Client: Which surface does this nanobody cover on its target, an autotransporter domain-containing protein from an uncultured Gammaproteobacteria bacterium?

Target: MQKGKFDLSPYARYDISHIKMKATDTLTNSESSTDEALAIGADFNYISDYKGGELTRFVNLEYKSDIRRDGTDYISKNAEQEVTMKLGMDYQVKDTSISVNYERVQATNNKAHSNGIEGSLRWKF

Starting nanobody: EVQLVESGGGVVQPGGSLRLSCVASRISFSLSLMAWYRQTPGNQRDWLATITRSGDTNYADSVKGRFTVSRDNAKNTVYLQMNSLRPEDTALYYCRDKFRSYWGQGTLVTVSS

Here is the predicted structure of the unmutated complex.
């Protein structure tokens, strides 16, 4: 294992989601909603050389909180705050890469959660 | 659903310069560990450069010193500045979040006399 390089990237993000539904023959009005949220978090990267390739180990931690829930969908306020953890590993050598990641999102005000895993492989043919 | 859109490609003379852009289709999804790749016909995509959210970079030897990756997190955009271009840099260029499995359509760079 060669000496690695650690990179810490804190951040804040403002999320806006705006959805419009157009009027139809049975509905005479267009409807829209706007949701706003603030997130804070950090990326942690450890990038090292391994057997001639670049090995990256990745962690993300993020806290996201609603600022505004708007429109006709106020009944969906179950998860107001969420914590996300993402873990990843990527290995790049010449024309080949392998990556895998895992993500968990957990609401802090109830038991709602999600888990996801994703991987990819690329190679020269 | 997040999509990445590459732009800025074109035709340029040897020794010339181009700047490519990569933007997420939805600004609410911030880019994290990003990389640039290129592909010539009949070959797999070659890695060129990686940039962390804080702006720390690594480059493939083939482009080190000629290409510079940068980012503007407020605009959710990553750039590839390509200088001293050579005919062998002719390729379709892609950006990608290293921990996601999808690719954009790419932007074509042609370096010819």

Consultant: It lies across a sheet of strands, with CDR1 near target R13, CDR2 near target D7 and D43, and CDR3 near target F58 and D90. Numbering is sequential along each chain, not an antibody scheme. Every structure and binding outcome here is a prediction, with no measured affinity behind it.

Client: What does F99->N + R100->Y in CDR3 do?

Consultant: Predicted affinity falls sharply. Binder F99 rests against target F58, G88 and their neighbours, while binder R100 sits near the like-charged target K86. The candidate has no reliable pose. Losing the phenyl ring may be costly, but the pair doesn't isolate that.

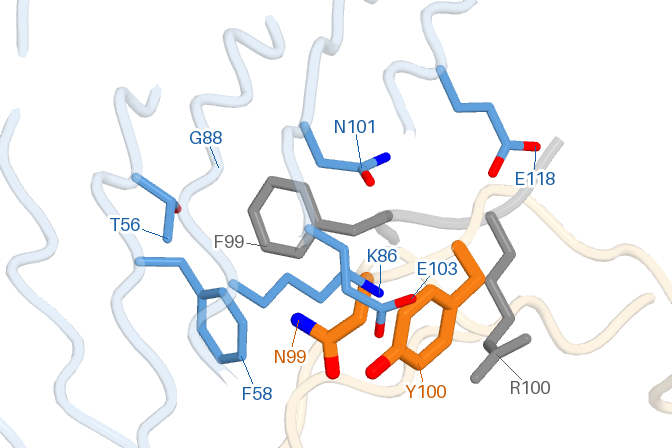
F99->N + R100->Y overlaid on the earlier pose, with old side chains gray, new ones orange, and target residues including F58, K86 and N101 blue. Dashes in these pictures mark polar contacts in a single prediction; only those that persist from model to model count as bonds in the text.

Client: And S54->G + D56->T in CDR2?

Consultant: The modelled interaction gets stronger, making this the current lead. Glycine keeps the backbone hydrogen bond to target S9 but gives up serine's bond to target D7. Threonine now bonds to D7, replacing an aspartate that formed a salt bridge with target K5. Removing a negative charge beside D7 plausibly outweighs that lost bridge.

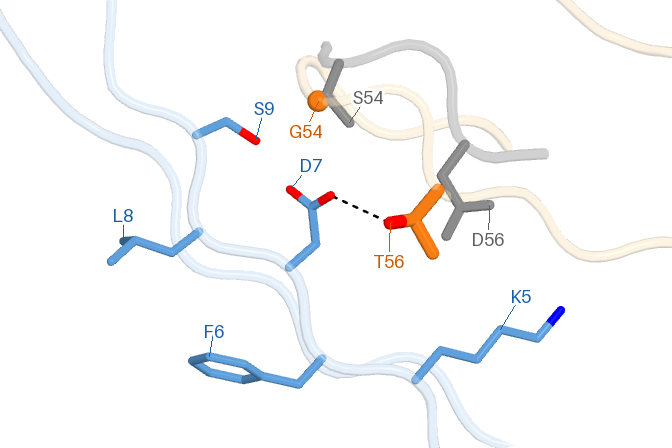
S54->G + D56->T beside target K5, D7 and S9.

Client: How about T52->I + F99->W?

Consultant: It is far less likely to bind, by the model, and cannot be placed with confidence. Isoleucine lacks the hydroxyl that binder T52 offers target D7, and tryptophan may be too bulky beside target F58. Either could be responsible.

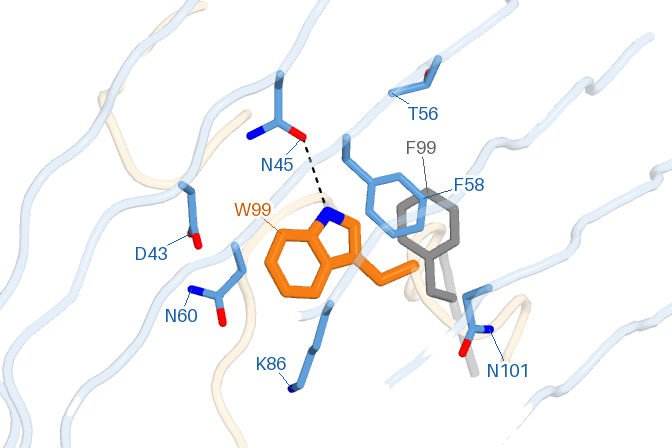
F99->W near target F58, K86 and N101.

Client: What about G54->R + N58->K in CDR2?

Consultant: The pair is predicted to be tolerated, without benefit, so the current lead stays. Arginine adds a salt bridge to target D7. Lysine trades asparagine's hydrogen bonds to target D49 and E54 for a bridge to D49. Gains and losses may cancel.

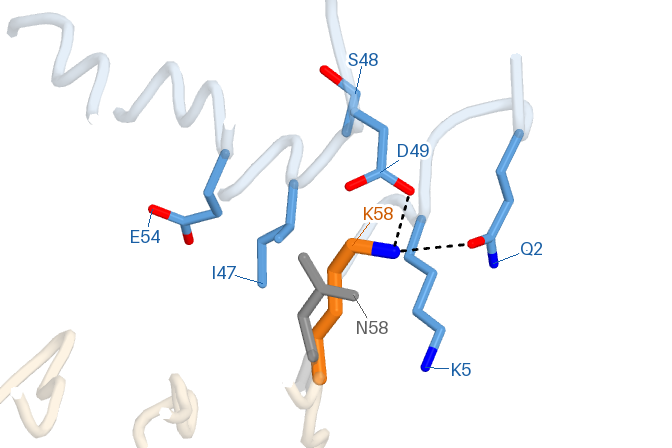
N58->K beside target I47, D49 and E54.

Client: And T50->S in CDR2 + K98->S in CDR3?

Consultant: That is much inferior by the score. Binder S50 preserves the hydrogen bond to target E54, but binder S98 only grazes the surface where lysine bridged target E54 and D90. The pose shifts, suggesting that the long, positive side chain is an anchor.

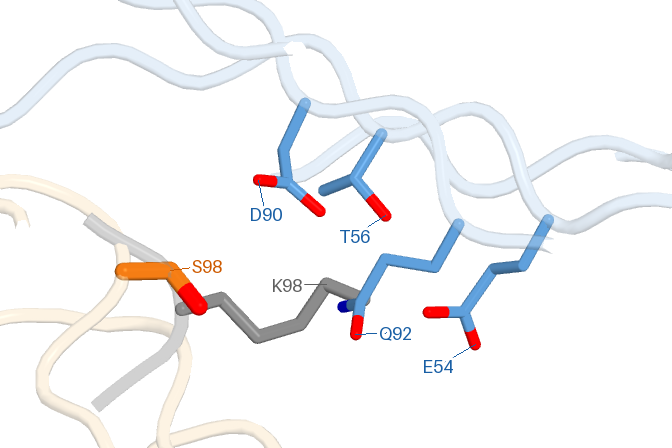
K98->S near target E54, D90 and Q92.

Client: What happens with L33->D in CDR1 + T57->G in CDR2?

Consultant: Predicted affinity drops steeply, and no dependable pose emerges. Leucine lies against target F58, a poor partner for a carboxylate. Binder T57 bonds to target K5 through backbone, which glycine could loosen.

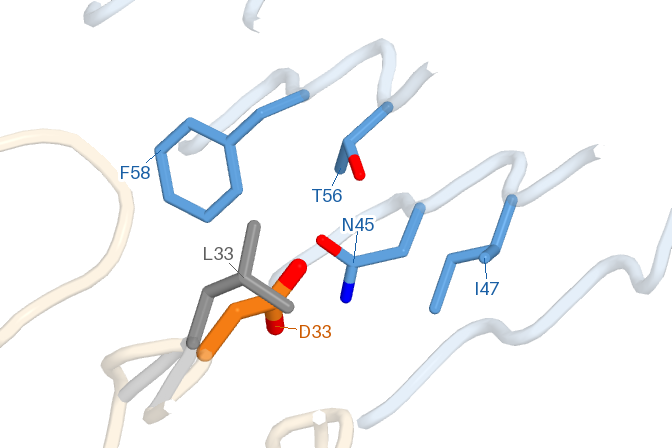
L33->D overlaid on the earlier pose, near target N45, I47 and F58.

Client: And S28->R in CDR1 + T52->N?

Consultant: It is predicted to be very damaging, again with no trustworthy placement. Binder S28 touches target D15, but arginine there might be repelled by target R13. Asparagine may not reproduce threonine's fit against target D7 and N45.

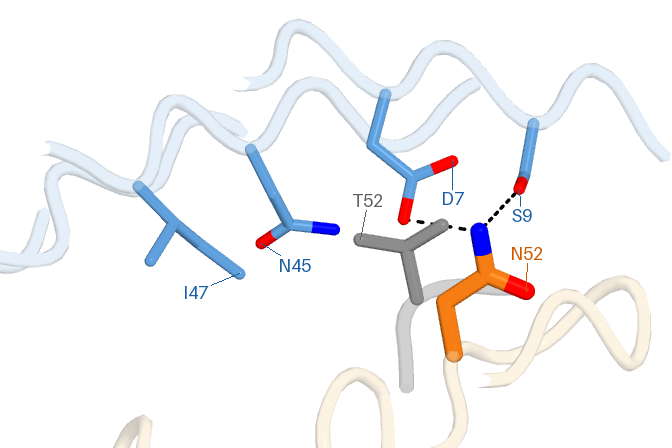
T52->N among target D7, S9 and N45.

Client: How does S28->D + S30->T in CDR1 fare?

Consultant: Predicted affinity rises, and both mutations join the current lead. Binder D28 stays against target D15 and adds a backbone hydrogen bond to target R13. Threonine, with its extra methyl, settles against R13, which serine only brushed. Elsewhere, binder R96 gains a salt bridge to target D90, so the benefit may not be wholly local.

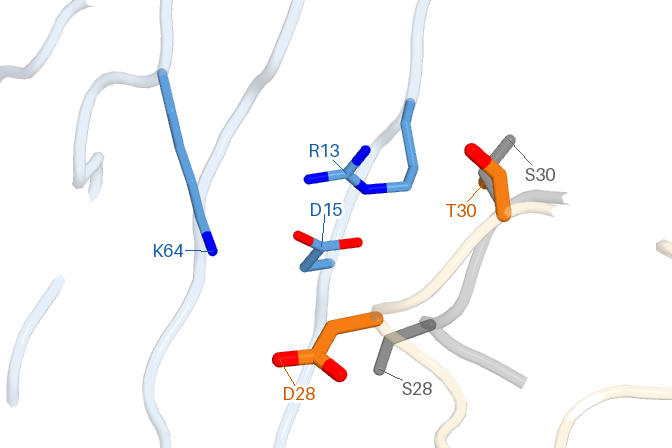
S28->D + S30->T beside target R13 and D15.

Client: What about D28->H alone?

Consultant: The modelled interaction gets weaker. Histidine still touches target D15 but loses the backbone bond to target R13. Aspartate may hold the loop better near that positive residue.

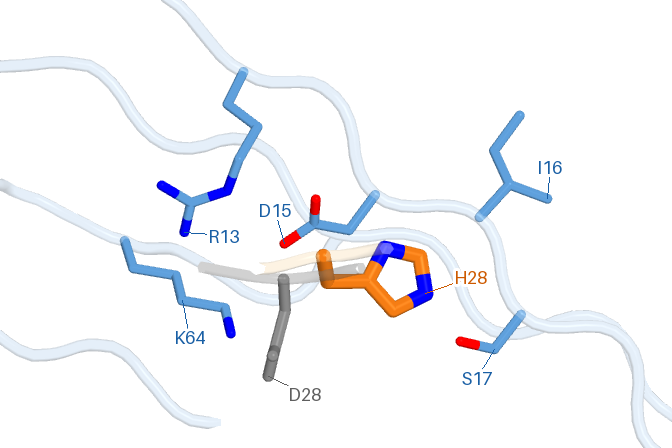
D28->H near target R13, D15 and K64.

Client: And T56->H + T57->D?

Consultant: By the model, binding becomes much less likely. Histidine moves to target I47, abandoning threonine's contacts with target K5 and D7. Aspartate loses the backbone bond to K5 and finds no lasting partner, so this stretch of CDR2 seems to come loose.

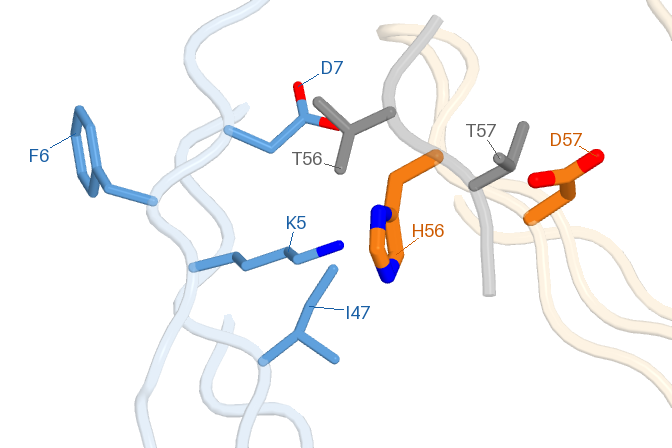
T56->H + T57->D near target K5, D7 and I47.

Client: What does L33->R + T50->N give?

Consultant: A large fall in predicted affinity. Arginine leaves target F58 to bridge target E54 and D90, while asparagine keeps threonine's hydrogen bond to E54 without its packing. The new bridges may not repay the lost nonpolar contact, especially as binder K98 already serves those acids.

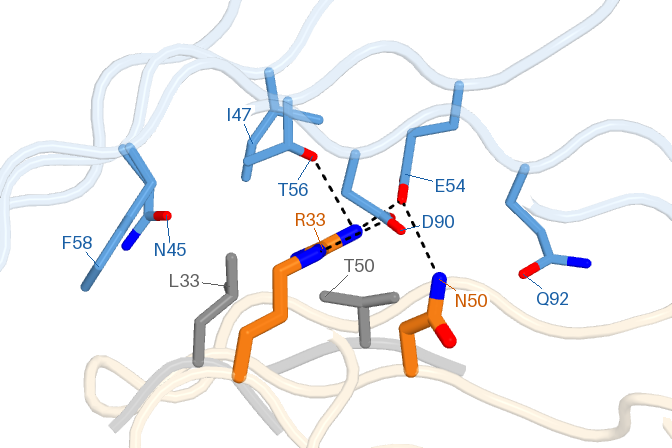
L33->R + T50->N among target E54, F58 and D90.

Client: And N58->K + S101->H in CDR3?

Consultant: This candidate is far inferior by the score. In CDR2, lysine again bridges target D49 and loses target E54. Histidine keeps serine's bond to target S99 and adds one to target N101, while framework contacts with target Q92 disappear. N58->K also appears in the tolerated pair, so it can't simply take the blame.

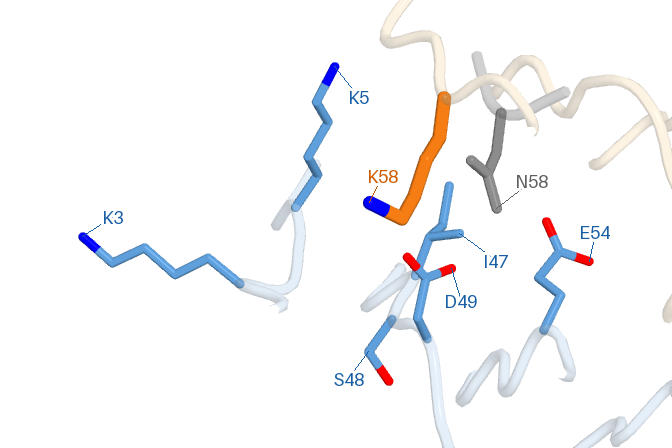
N58->K near target I47, S48, D49 and E54.

Client: How about L33->M + N58->T?

Consultant: The modelled interaction weakens greatly. Methionine lies on target N45 and T56 instead of F58. Threonine still bonds to target E54 but loses target I47 and D49. Both mutations look mild, yet each changes partners.

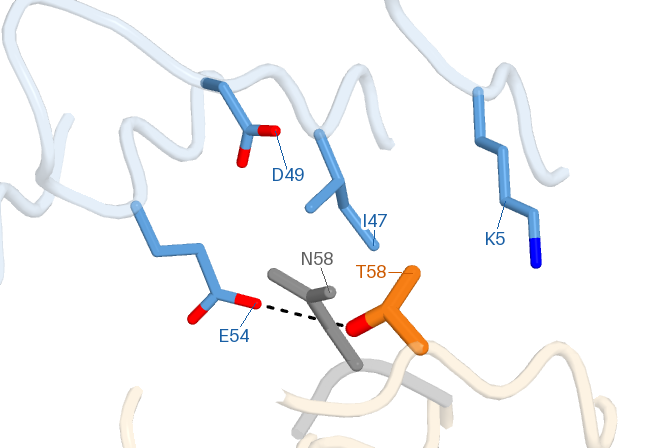
N58->T near target K5, I47, D49 and E54.

Client: And T56->K alone?

Consultant: It is predicted to be severely damaging. Lysine touches target D7 without forming a salt bridge, and threonine's hydrogen bond to D7 and packing on target K5 are gone. Between these opposite charges, a small neutral hydroxyl seems to suit better than aspartate, histidine or lysine.

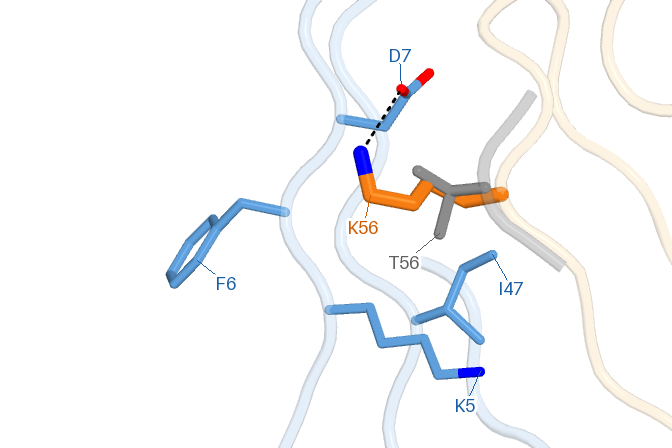
T56->K beside target K5 and D7.

Client: What about L33->F + R53->L?

Consultant: Predicted affinity falls a long way. Phenylalanine keeps the contact with target F58 and reaches its neighbours. In CDR2, leucine covers target S9, Y11 and D43 as arginine did, but cannot form the salt bridge to D43. That loss is a likely cause, though crowding by the ring is also possible.

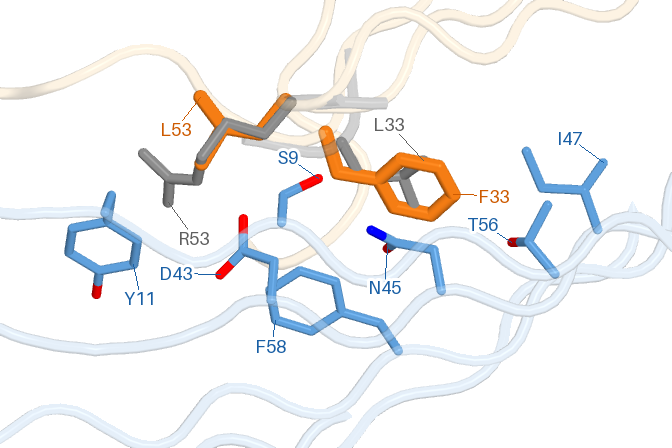
L33->F + R53->L near target Y11, D43 and F58.

Client: And R100->Y alone?

Consultant: That mutation is predicted to be advantageous and enters the current lead. Arginine's salt bridge to target E103 gives way to hydrogen bonds and packing with both target K86 and E103. A neutral ring with a hydroxyl can apparently satisfy both charges. This points to F99->N as the trouble in the first candidate, although the background differs.

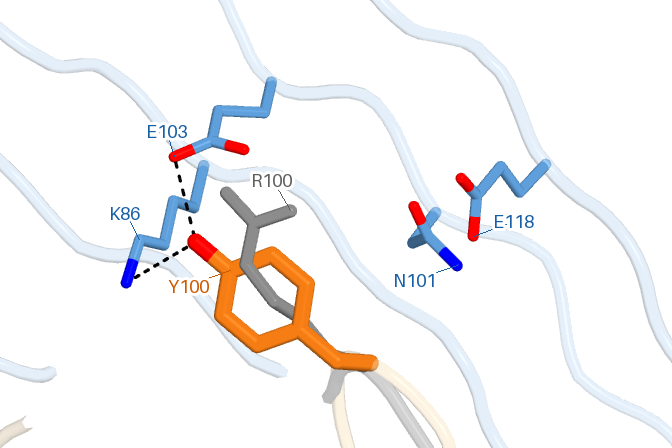
R100->Y beside target K86 and E103.

Client: Which design is best overall?

Consultant: The one carrying S28->D + S30->T + S54->G + D56->T + R100->Y. It is far superior to the start by the score, with a confidently predicted interface.

Its sequence: EVQLVESGGGVVQPGGSLRLSCVASRIDFTLSLMAWYRQTPGNQRDWLATITRGGTTNYADSVKGRFTVSRDNAKNTVYLQMNSLRPEDTALYYCRDKFYSYWGQGTLVTVSS

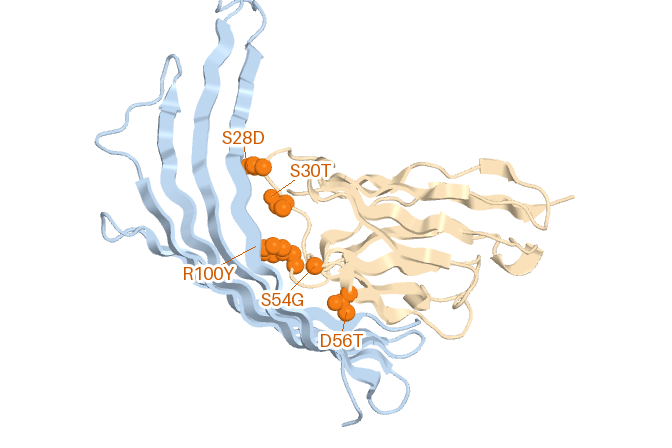
The final complex, with the target pale blue, the binder pale orange and the side chains changed from the start as orange spheres.

Client: So what does this target want from a binder?

Consultant: The predictions favor nonpolar binder L33 and F99 on target F58, with positive side chains reaching nearby acids: binder R53 to target D43, and binder K98 to target E54 and D90. They also favor keeping binder T52, T57 and N58 for hydrogen bonding. All of that rests on paired mutations, so individual roles are inferred.

The clearest lesson comes from single mutations. Where the target sets opposite charges side by side, neutral hydroxyl-bearing residues fare best: binder T56 at target K5 and D7, and binder Y100 at target K86 and E103. Binder D28 and T30 are favored as a pair, though neither keeps a clear contact in the final model, leaving their benefit partly unexplained.

The predictions argue against charge at binder positions 33 and 56, against resizing binder F99, and against trading established packing for extra salt bridges.